Student: A glutamate in a loop of archaeal 50S ribosomal protein L14e pairs its backbone with a nanobody's, beside an acidic helix with a nonpolar face.

The target is: MFKPGLICRKTAGQEKGRVCIVLDVKDNLATIDGYVRKRKCNIGHLEPLASVELPNGASHEDILVLLEASGFKNGGIDKKKKAMKERWKKKSKAR

The starting nanobody, our first template, is: QVQLQESGGGLVQAGGSLRLSCAASGNSVSNYYMGWYRQAPGKEREFVAAIFRSGGTAYADSVKGRFTISRDNAKNTVYLQMNSLKPEDTAVYYCASLRSGYWGQGTQVTVSS

Computed backbone of the complex, before any changes:
Amino acid sequence: MFKPGLICRKTAGQEKGRVCIVLDVKDNLATIDGYVRKRKCNIGHLEPLASVELPNGASHEDILVLLEASGFKNGGIDKKKKAMKERWKKKSKAR
Amino acid sequence: QVQLQESGGGLVQAGGSLRLSCAASGNSVSNYYMGWYRQAPGKEREFVAAIFRSGGTAYADSVKGRFTISRDNAKNTVYLQMNSLKPEDTAVYYCASLRSGYWGQGTQVTVSS
């Protein structure tokens, strides 16, 4: 169900493959922001990936921070997993 | 640079509560996007909650309504109040500065059924 806080990947257009978050939904259009230009987008062109609770009035910077914290980066899930493996493959086994 | 130290973890029965603390030194927590992550055995580390420099908060859907992140700038400390704990909340909880990459050593939370 498309709602504010839904993290999606664009499946069409010039920004295909980029990750964003839904800010608002009206009819079949979602207002999105993130690794895409802030704009309205047909929900049929969005693939749901995850969901978070989004603060009211979140700035563009806040949204990028939230996407990064949720494990997403420009270019989608595959790039996110590889980057995390290489940089933060410290499964902190403080033992 | 900032150093982070978590505390408040422990063993608790399902349905119980714990409050985690993240004491910071070397810089003010208000200069950072602060947050909590957790990592259960055999799983990847996952986002739990964030508090933005503005004071706004965000939560993973799995903890929404049960966990509350807060910040006390006078004590230079970030908190995670965890209520209605479930066995699946069992993990090592890490305090971190989002984007800036400072991490605490983690505190174990174990929720028994």

Tutor: Every structure and binding effect here comes from computation, not experiment. Numbering is sequential along each chain. Mutations are always in the binder, and the residues they touch are the target's.

Student: Take p.Tyr33Asp, p.Thr57Ile, p.Tyr59Phe and p.Arg99Trp. In CDR1, Tyr33 hydrogen-bonds to Asp62 and touches Glu61 and Val65. In CDR2, Thr57 grazes the loop and Tyr59 pairs backbones with that glutamate, Glu53. In CDR3, Arg99 forms salt bridges with Glu61 and Glu68.

Tutor: This design is expected to be a far weaker binder, with no reliable placement. Adding acid and removing a positive charge probably suits the acidic helix poorly.

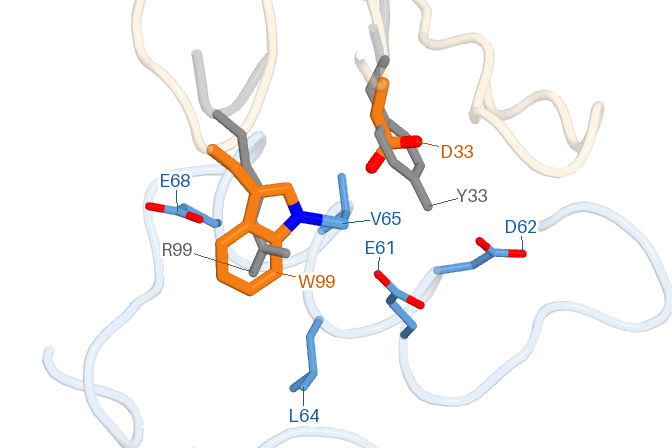
Mutations p.Arg99Trp and p.Tyr33Asp near target Glu61, Asp62 and Glu68, with old side chains gray, new ones orange and target residues blue. These views use one predicted model apiece and draw its polar contacts as dashes; the discussion ignores those that don't recur across predictions.

Student: What about p.Tyr33Phe, p.Arg53Ser, p.Thr57His and p.Tyr59Phe? Arg53, in CDR2, bridges to Glu61.

Tutor: They are predicted to impair binding severely, leaving the pose uncertain. Losing a hydroxyl and a charge facing the helix may contribute.

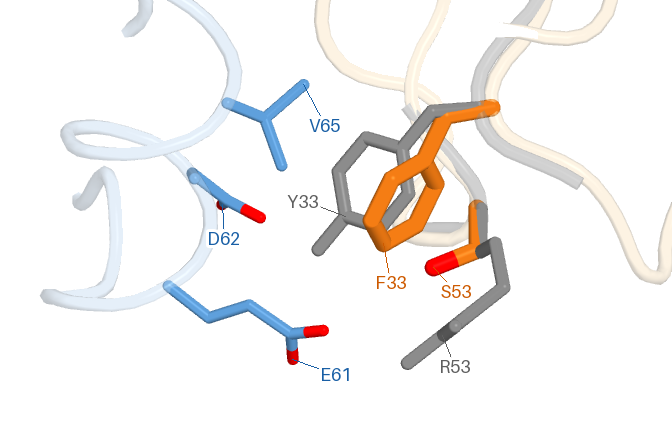
Mutations p.Tyr33Phe and p.Arg53Ser, overlaid on the template's pose, near target Glu61 and Asp62.

Student: And p.Tyr33Asn with p.Tyr59Arg, replacing the tyrosines at the helix and Glu53?

Tutor: Expect a far stronger binder, our new template. Arg59 keeps the backbone pairing and adds a salt bridge to Glu53, a plausible source of the gain. Asn33 touches only Val65, while binder Ser54 now hydrogen-bonds to Asp62.

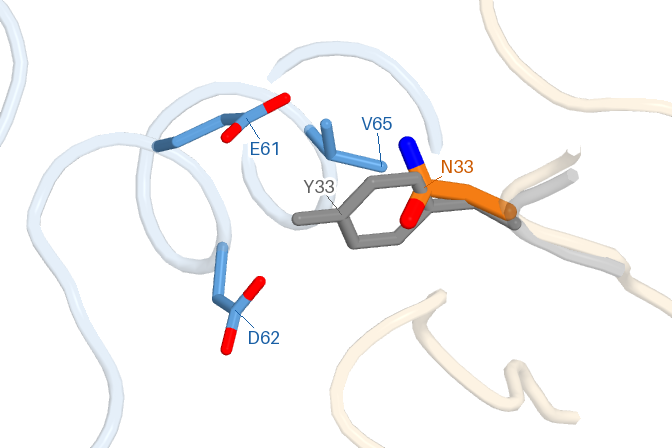
Mutation p.Tyr33Asn beside target Glu61, Asp62 and Val65.

Student: Next come p.Asn33Thr, p.Ser54Gly, p.Gly56Ile and p.Arg99Met. Gly56, in CDR2, brushes Pro55, and Arg99 still bridges to Glu68.

Tutor: Together they are predicted to impair binding greatly. Ile56 reaches Pro55 and Ala58, but the bonds to Asp62 and Glu68 vanish, perhaps outweighing that packing.

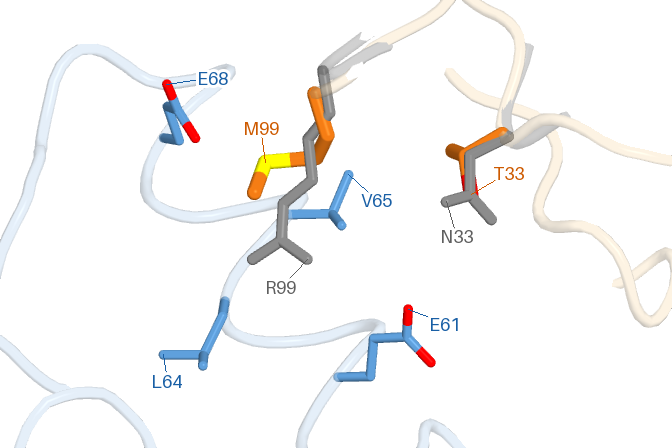
Mutations p.Arg99Met and p.Asn33Thr near target Val65 and Glu68.

Student: How about p.Phe52Leu and p.Ala58Ser in CDR2? Phe52 rests on Asp62, Val65 and Leu66, and Ala58 on Leu66.

Tutor: This is expected to be a stronger binder and becomes the template. Leu52 retains Asp62 and Val65. Ser58 still touches Leu66, and both it and Arg59 gain hydrogen bonds involving Glu53. These may compensate for some lost packing and Ser54's bond.

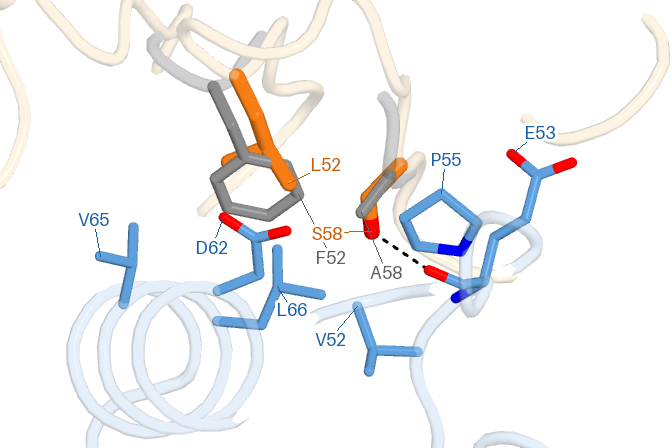
Mutations p.Phe52Leu and p.Ala58Ser near target Glu53, Val65 and Leu66.

Student: Consider p.Arg53Lys, p.Gly56Lys, p.Arg99Gln and p.Ser100Asp. Arg53 and Ser100 lack steady contacts here, Gly56 skims Pro55, and Arg99 meets Val65 and Glu68.

Tutor: They are predicted to improve binding, and all four enter the template. The pose shifts, with Lys56 lying along Pro55, Gly57 and Ala58 and hydrogen-bonding to Asn56's backbone. Gln99 holds Glu68 by a hydrogen bond. Covering more loop probably helps, since Lys53 and Asp100 make no lasting contact.

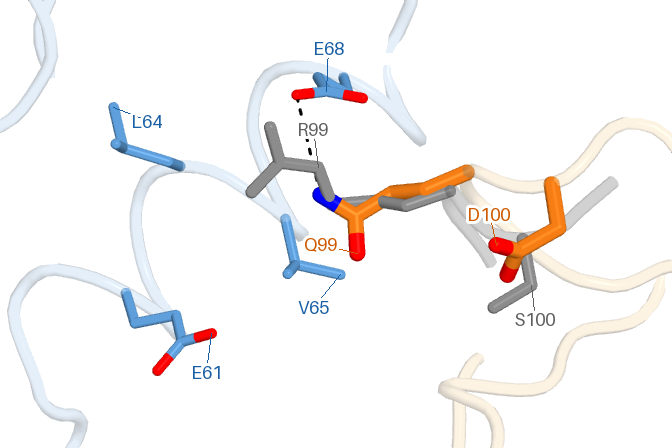
Mutations p.Arg99Gln and p.Ser100Asp near target Val65 and Glu68.

Student: What of p.Asn33Arg, p.Ser58Ala, p.Leu98Ile and p.Gln99Ile? Asn33 touches Val65, Leu98 covers Val65 and Ala69, and Ser58 and Gln99 bond to Glu53 and Glu68.

Tutor: A much weaker binder is expected. Arg33 gains a salt bridge to Glu61, but the pose moves and both hydrogen bonds disappear, possibly the greater cost.

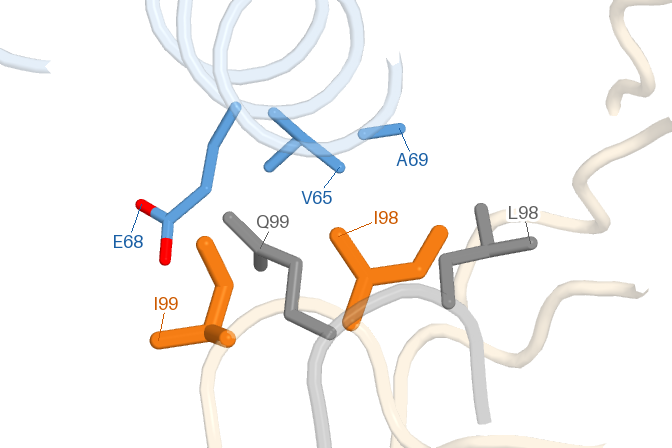
Mutations p.Leu98Ile and p.Gln99Ile against target Val65, Glu68 and Ala69.

Student: Suppose we make p.Leu52Ser and p.Lys56Gly, where leucine meets the helix and lysine the loop.

Tutor: That is predicted to impair binding sharply, and no dependable pose emerges. Shrinking both probably removes too much packing.

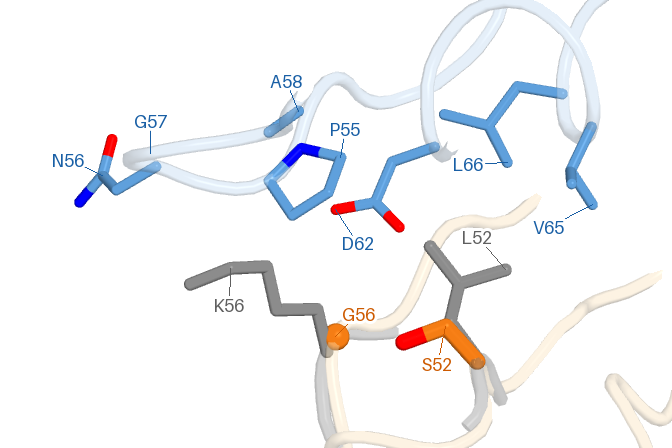
Mutations p.Lys56Gly and p.Leu52Ser, overlaid on the template's pose, near target Pro55 and Val65.

Student: Then p.Asn33Tyr, p.Lys56Gly, p.Ser58Ala and p.Arg59Tyr? Asn33 sits on Val65, and the others hold the loop.

Tutor: These reversions are expected to give a far weaker binder. Tyr33 regains Asp62, but in the shifted pose the other three lose their bonds to the loop, the likely cause.

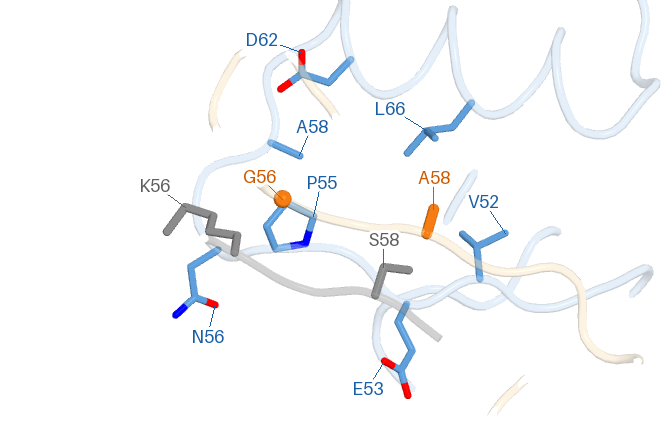
Mutations p.Ser58Ala and p.Lys56Gly near target Glu53, Pro55 and Leu66.

Student: And p.Asn31Arg, p.Lys56Gly, p.Arg59Tyr and p.Asp100Tyr? Of these positions, only 56 and 59 engage the target, at its loop.

Tutor: Predicted binding is heavily impaired. Arg31 and Tyr100 find no steady partner, suggesting that the lost loop packing and Glu53 salt bridge are responsible.

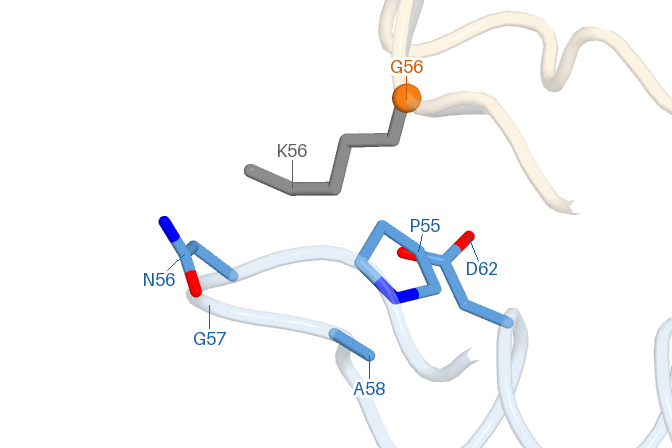
Mutation p.Lys56Gly beside target Pro55, Asn56 and Ala58.

Student: What happens with p.Ser54Arg and p.Ser58His? Ser54 grazes Asp62, while Ser58 sits between Glu53 and Leu66.

Tutor: The design is expected to be a much weaker binder, without a trustworthy pose. Histidine may crowd that space, though arginine could share the blame.

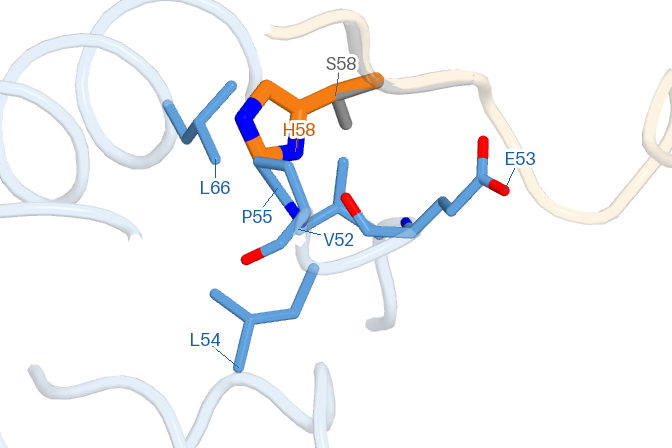
Mutation p.Ser58His, overlaid on the template's pose, near target Glu53 and Leu66.

Student: Take p.Lys56Gly, p.Thr57Leu, p.Arg59Tyr and p.Gln99Arg. Lys56 and Arg59 grip the loop, Thr57 skims Pro55, and Gln99 bonds to Glu68.

Tutor: These are predicted to impair binding. The loop contacts thin out again, though Arg99's salt bridge to Glu68 and Ser54's renewed bond to Asp62 may soften the loss.

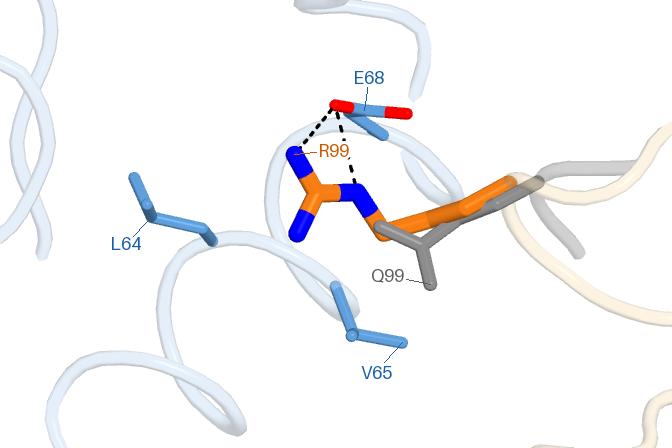
Mutation p.Gln99Arg near target Val65 and Glu68.

Student: How do p.Asn33Tyr and p.Thr57Leu fare, at the Val65 contact and the light Pro55 one?

Tutor: Expect a weaker binder. Tyr33 bonds to Asp62 and Leu57 hardly engages, while Leu52 slips off Val65 and Lys56 off Gly57. The ring may displace the binder.

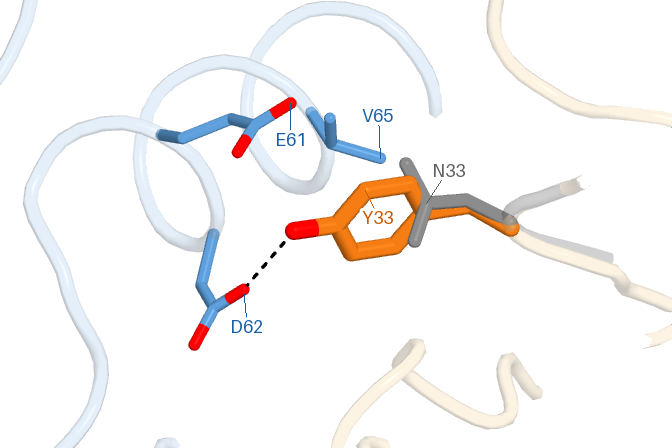
Mutation p.Asn33Tyr near target Asp62 and Val65, with the old binder overlaid on the new pose.

Student: And p.Ser58Arg with p.Arg59Phe, where both old residues bond to Glu53?

Tutor: The pair is predicted to impair binding drastically, with no credible placement. Moving the charge one position apparently cannot replace the original arrangement.

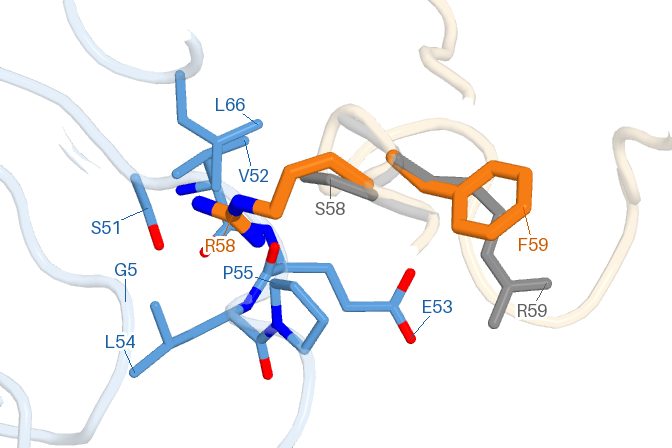
Mutations p.Ser58Arg and p.Arg59Phe, overlaid on the template's pose, near target Glu53 and Leu66.

Student: What about p.Ser28Thr and p.Lys56Leu? Ser28 has no steady contact, and Lys56 lines the loop.

Tutor: Binding is predicted to stay about the same, so the template stands. Leu56 packs against Pro55 and Ala58 without bonding to Asn56, suggesting that packing matters more here than charge.

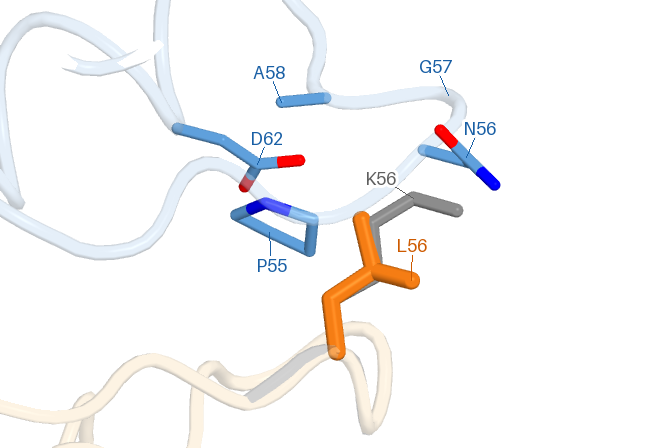
Mutation p.Lys56Leu near target Pro55 and Ala58, with the old binder overlaid on the new pose.

Student: Consider p.Lys56Tyr, p.Ser58Thr, p.Arg59Tyr and p.Leu98Ile, covering three loop contacts and one on Val65 and Ala69.

Tutor: This is expected to be a far weaker binder. Tyr56 reaches further, to Asp62 and Leu66, while Thr58 and Ile98 keep their predecessors' contacts. The missing Glu53 salt bridge is a suspect, as is the shifted pose.

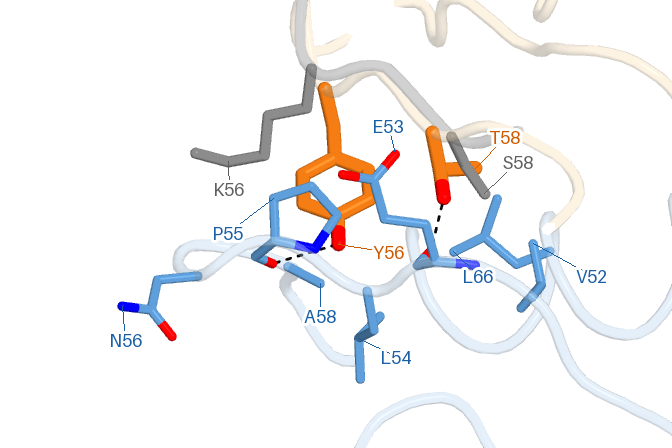
Mutations p.Lys56Tyr and p.Ser58Thr near target Glu53, Pro55 and Leu66.

Student: Next are p.Leu52Tyr, p.Thr57Trp, p.Ser58His and p.Gln99Asn. Leu52 and Gln99 meet the helix, Thr57 brushes Pro55, and Ser58 bonds to Glu53.

Tutor: They are predicted to impair binding greatly. His58 bonds to Ser70 and Leu66's backbone instead of Glu53, Lys56 leaves Pro55, and the shorter Asn99 scarcely reaches Glu68. The added bulk may disturb the loop's fit.

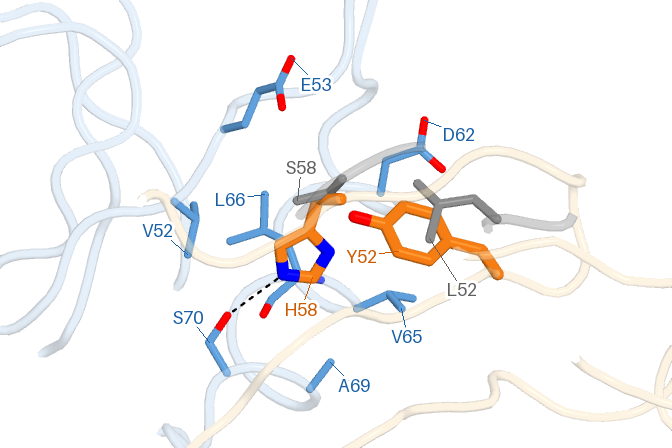
Mutations p.Ser58His and p.Leu52Tyr near target Glu53, Leu66 and Ser70.

Student: And p.Leu52Val with p.Arg59Trp? Leu52 leans on Asp62 and Val65, and Arg59 bridges to Glu53.

Tutor: A much weaker binder is expected. Valine seems too short for the helix, and tryptophan keeps the backbone pairing but cannot form the salt bridge.

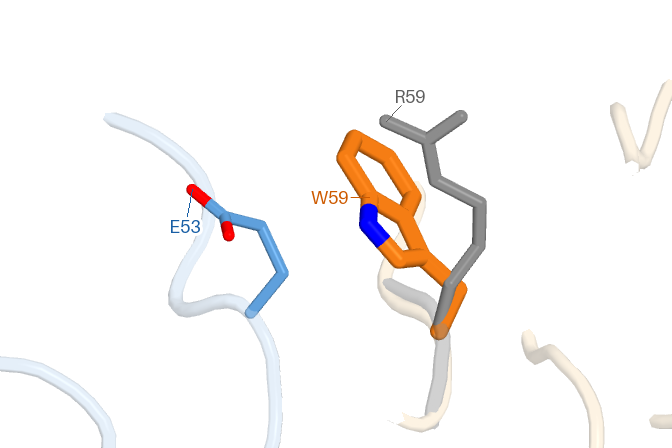
Mutation p.Arg59Trp beside target Glu53.

Student: What of p.Leu52Pro, p.Ser54Gly, p.Ser58Glu and p.Arg59Trp, two facing the helix and two holding Glu53?

Tutor: These are predicted to impair binding severely, and the pose is unresolved. Proline may distort CDR2, and glutamate could repel Glu53.

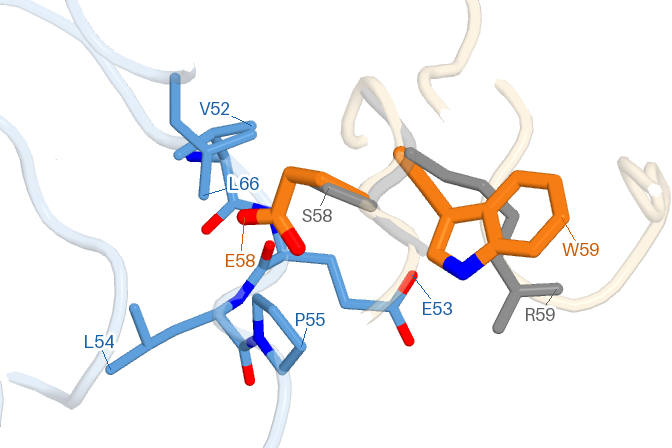
Mutations p.Ser58Glu and p.Arg59Trp, overlaid on the template's pose, near target Glu53 and Leu66.

Student: Which design comes out best?

Tutor: The template carrying p.Tyr33Asn, p.Phe52Leu, p.Arg53Lys, p.Gly56Lys, p.Ala58Ser, p.Tyr59Arg, p.Arg99Gln and p.Ser100Asp. It has a confidently modelled interface and is expected to be a far stronger binder than the start.

Its sequence is: QVQLQESGGGLVQAGGSLRLSCAASGNSVSNYNMGWYRQAPGKEREFVAAILKSGKTSRADSVKGRFTISRDNAKNTVYLQMNSLKPEDTAVYYCASLQDGYWGQGTQVTVSS

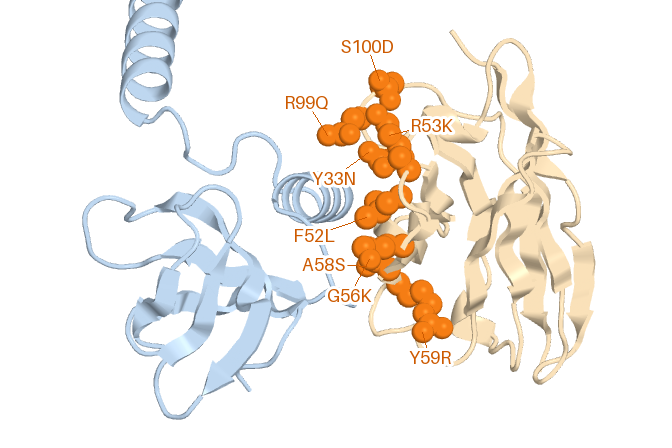
The final complex, target pale blue and binder pale orange, with side chains that differ from the start as orange spheres.

Student: So what does this target want?

Tutor: At the target's loop, the predictions favor binder Arg59, pairing with Glu53 through backbone and charge, a small hydrogen-bonding Ser58, and lysine or leucine at 56 against Pro55. On the helix, they favor compact Asn33, Leu52 and Leu98 around target Val65, with a long polar residue at 99 reaching Glu68. Binder framework residues Tyr37, Phe47 and Asp61 support this at target Ala69, Val52 and Ser51.

They disfavor aromatics at 59, bulk at 58, glycine at 56 and shortening Leu52. Every design combines mutations, however, so each single-position preference remains an inference.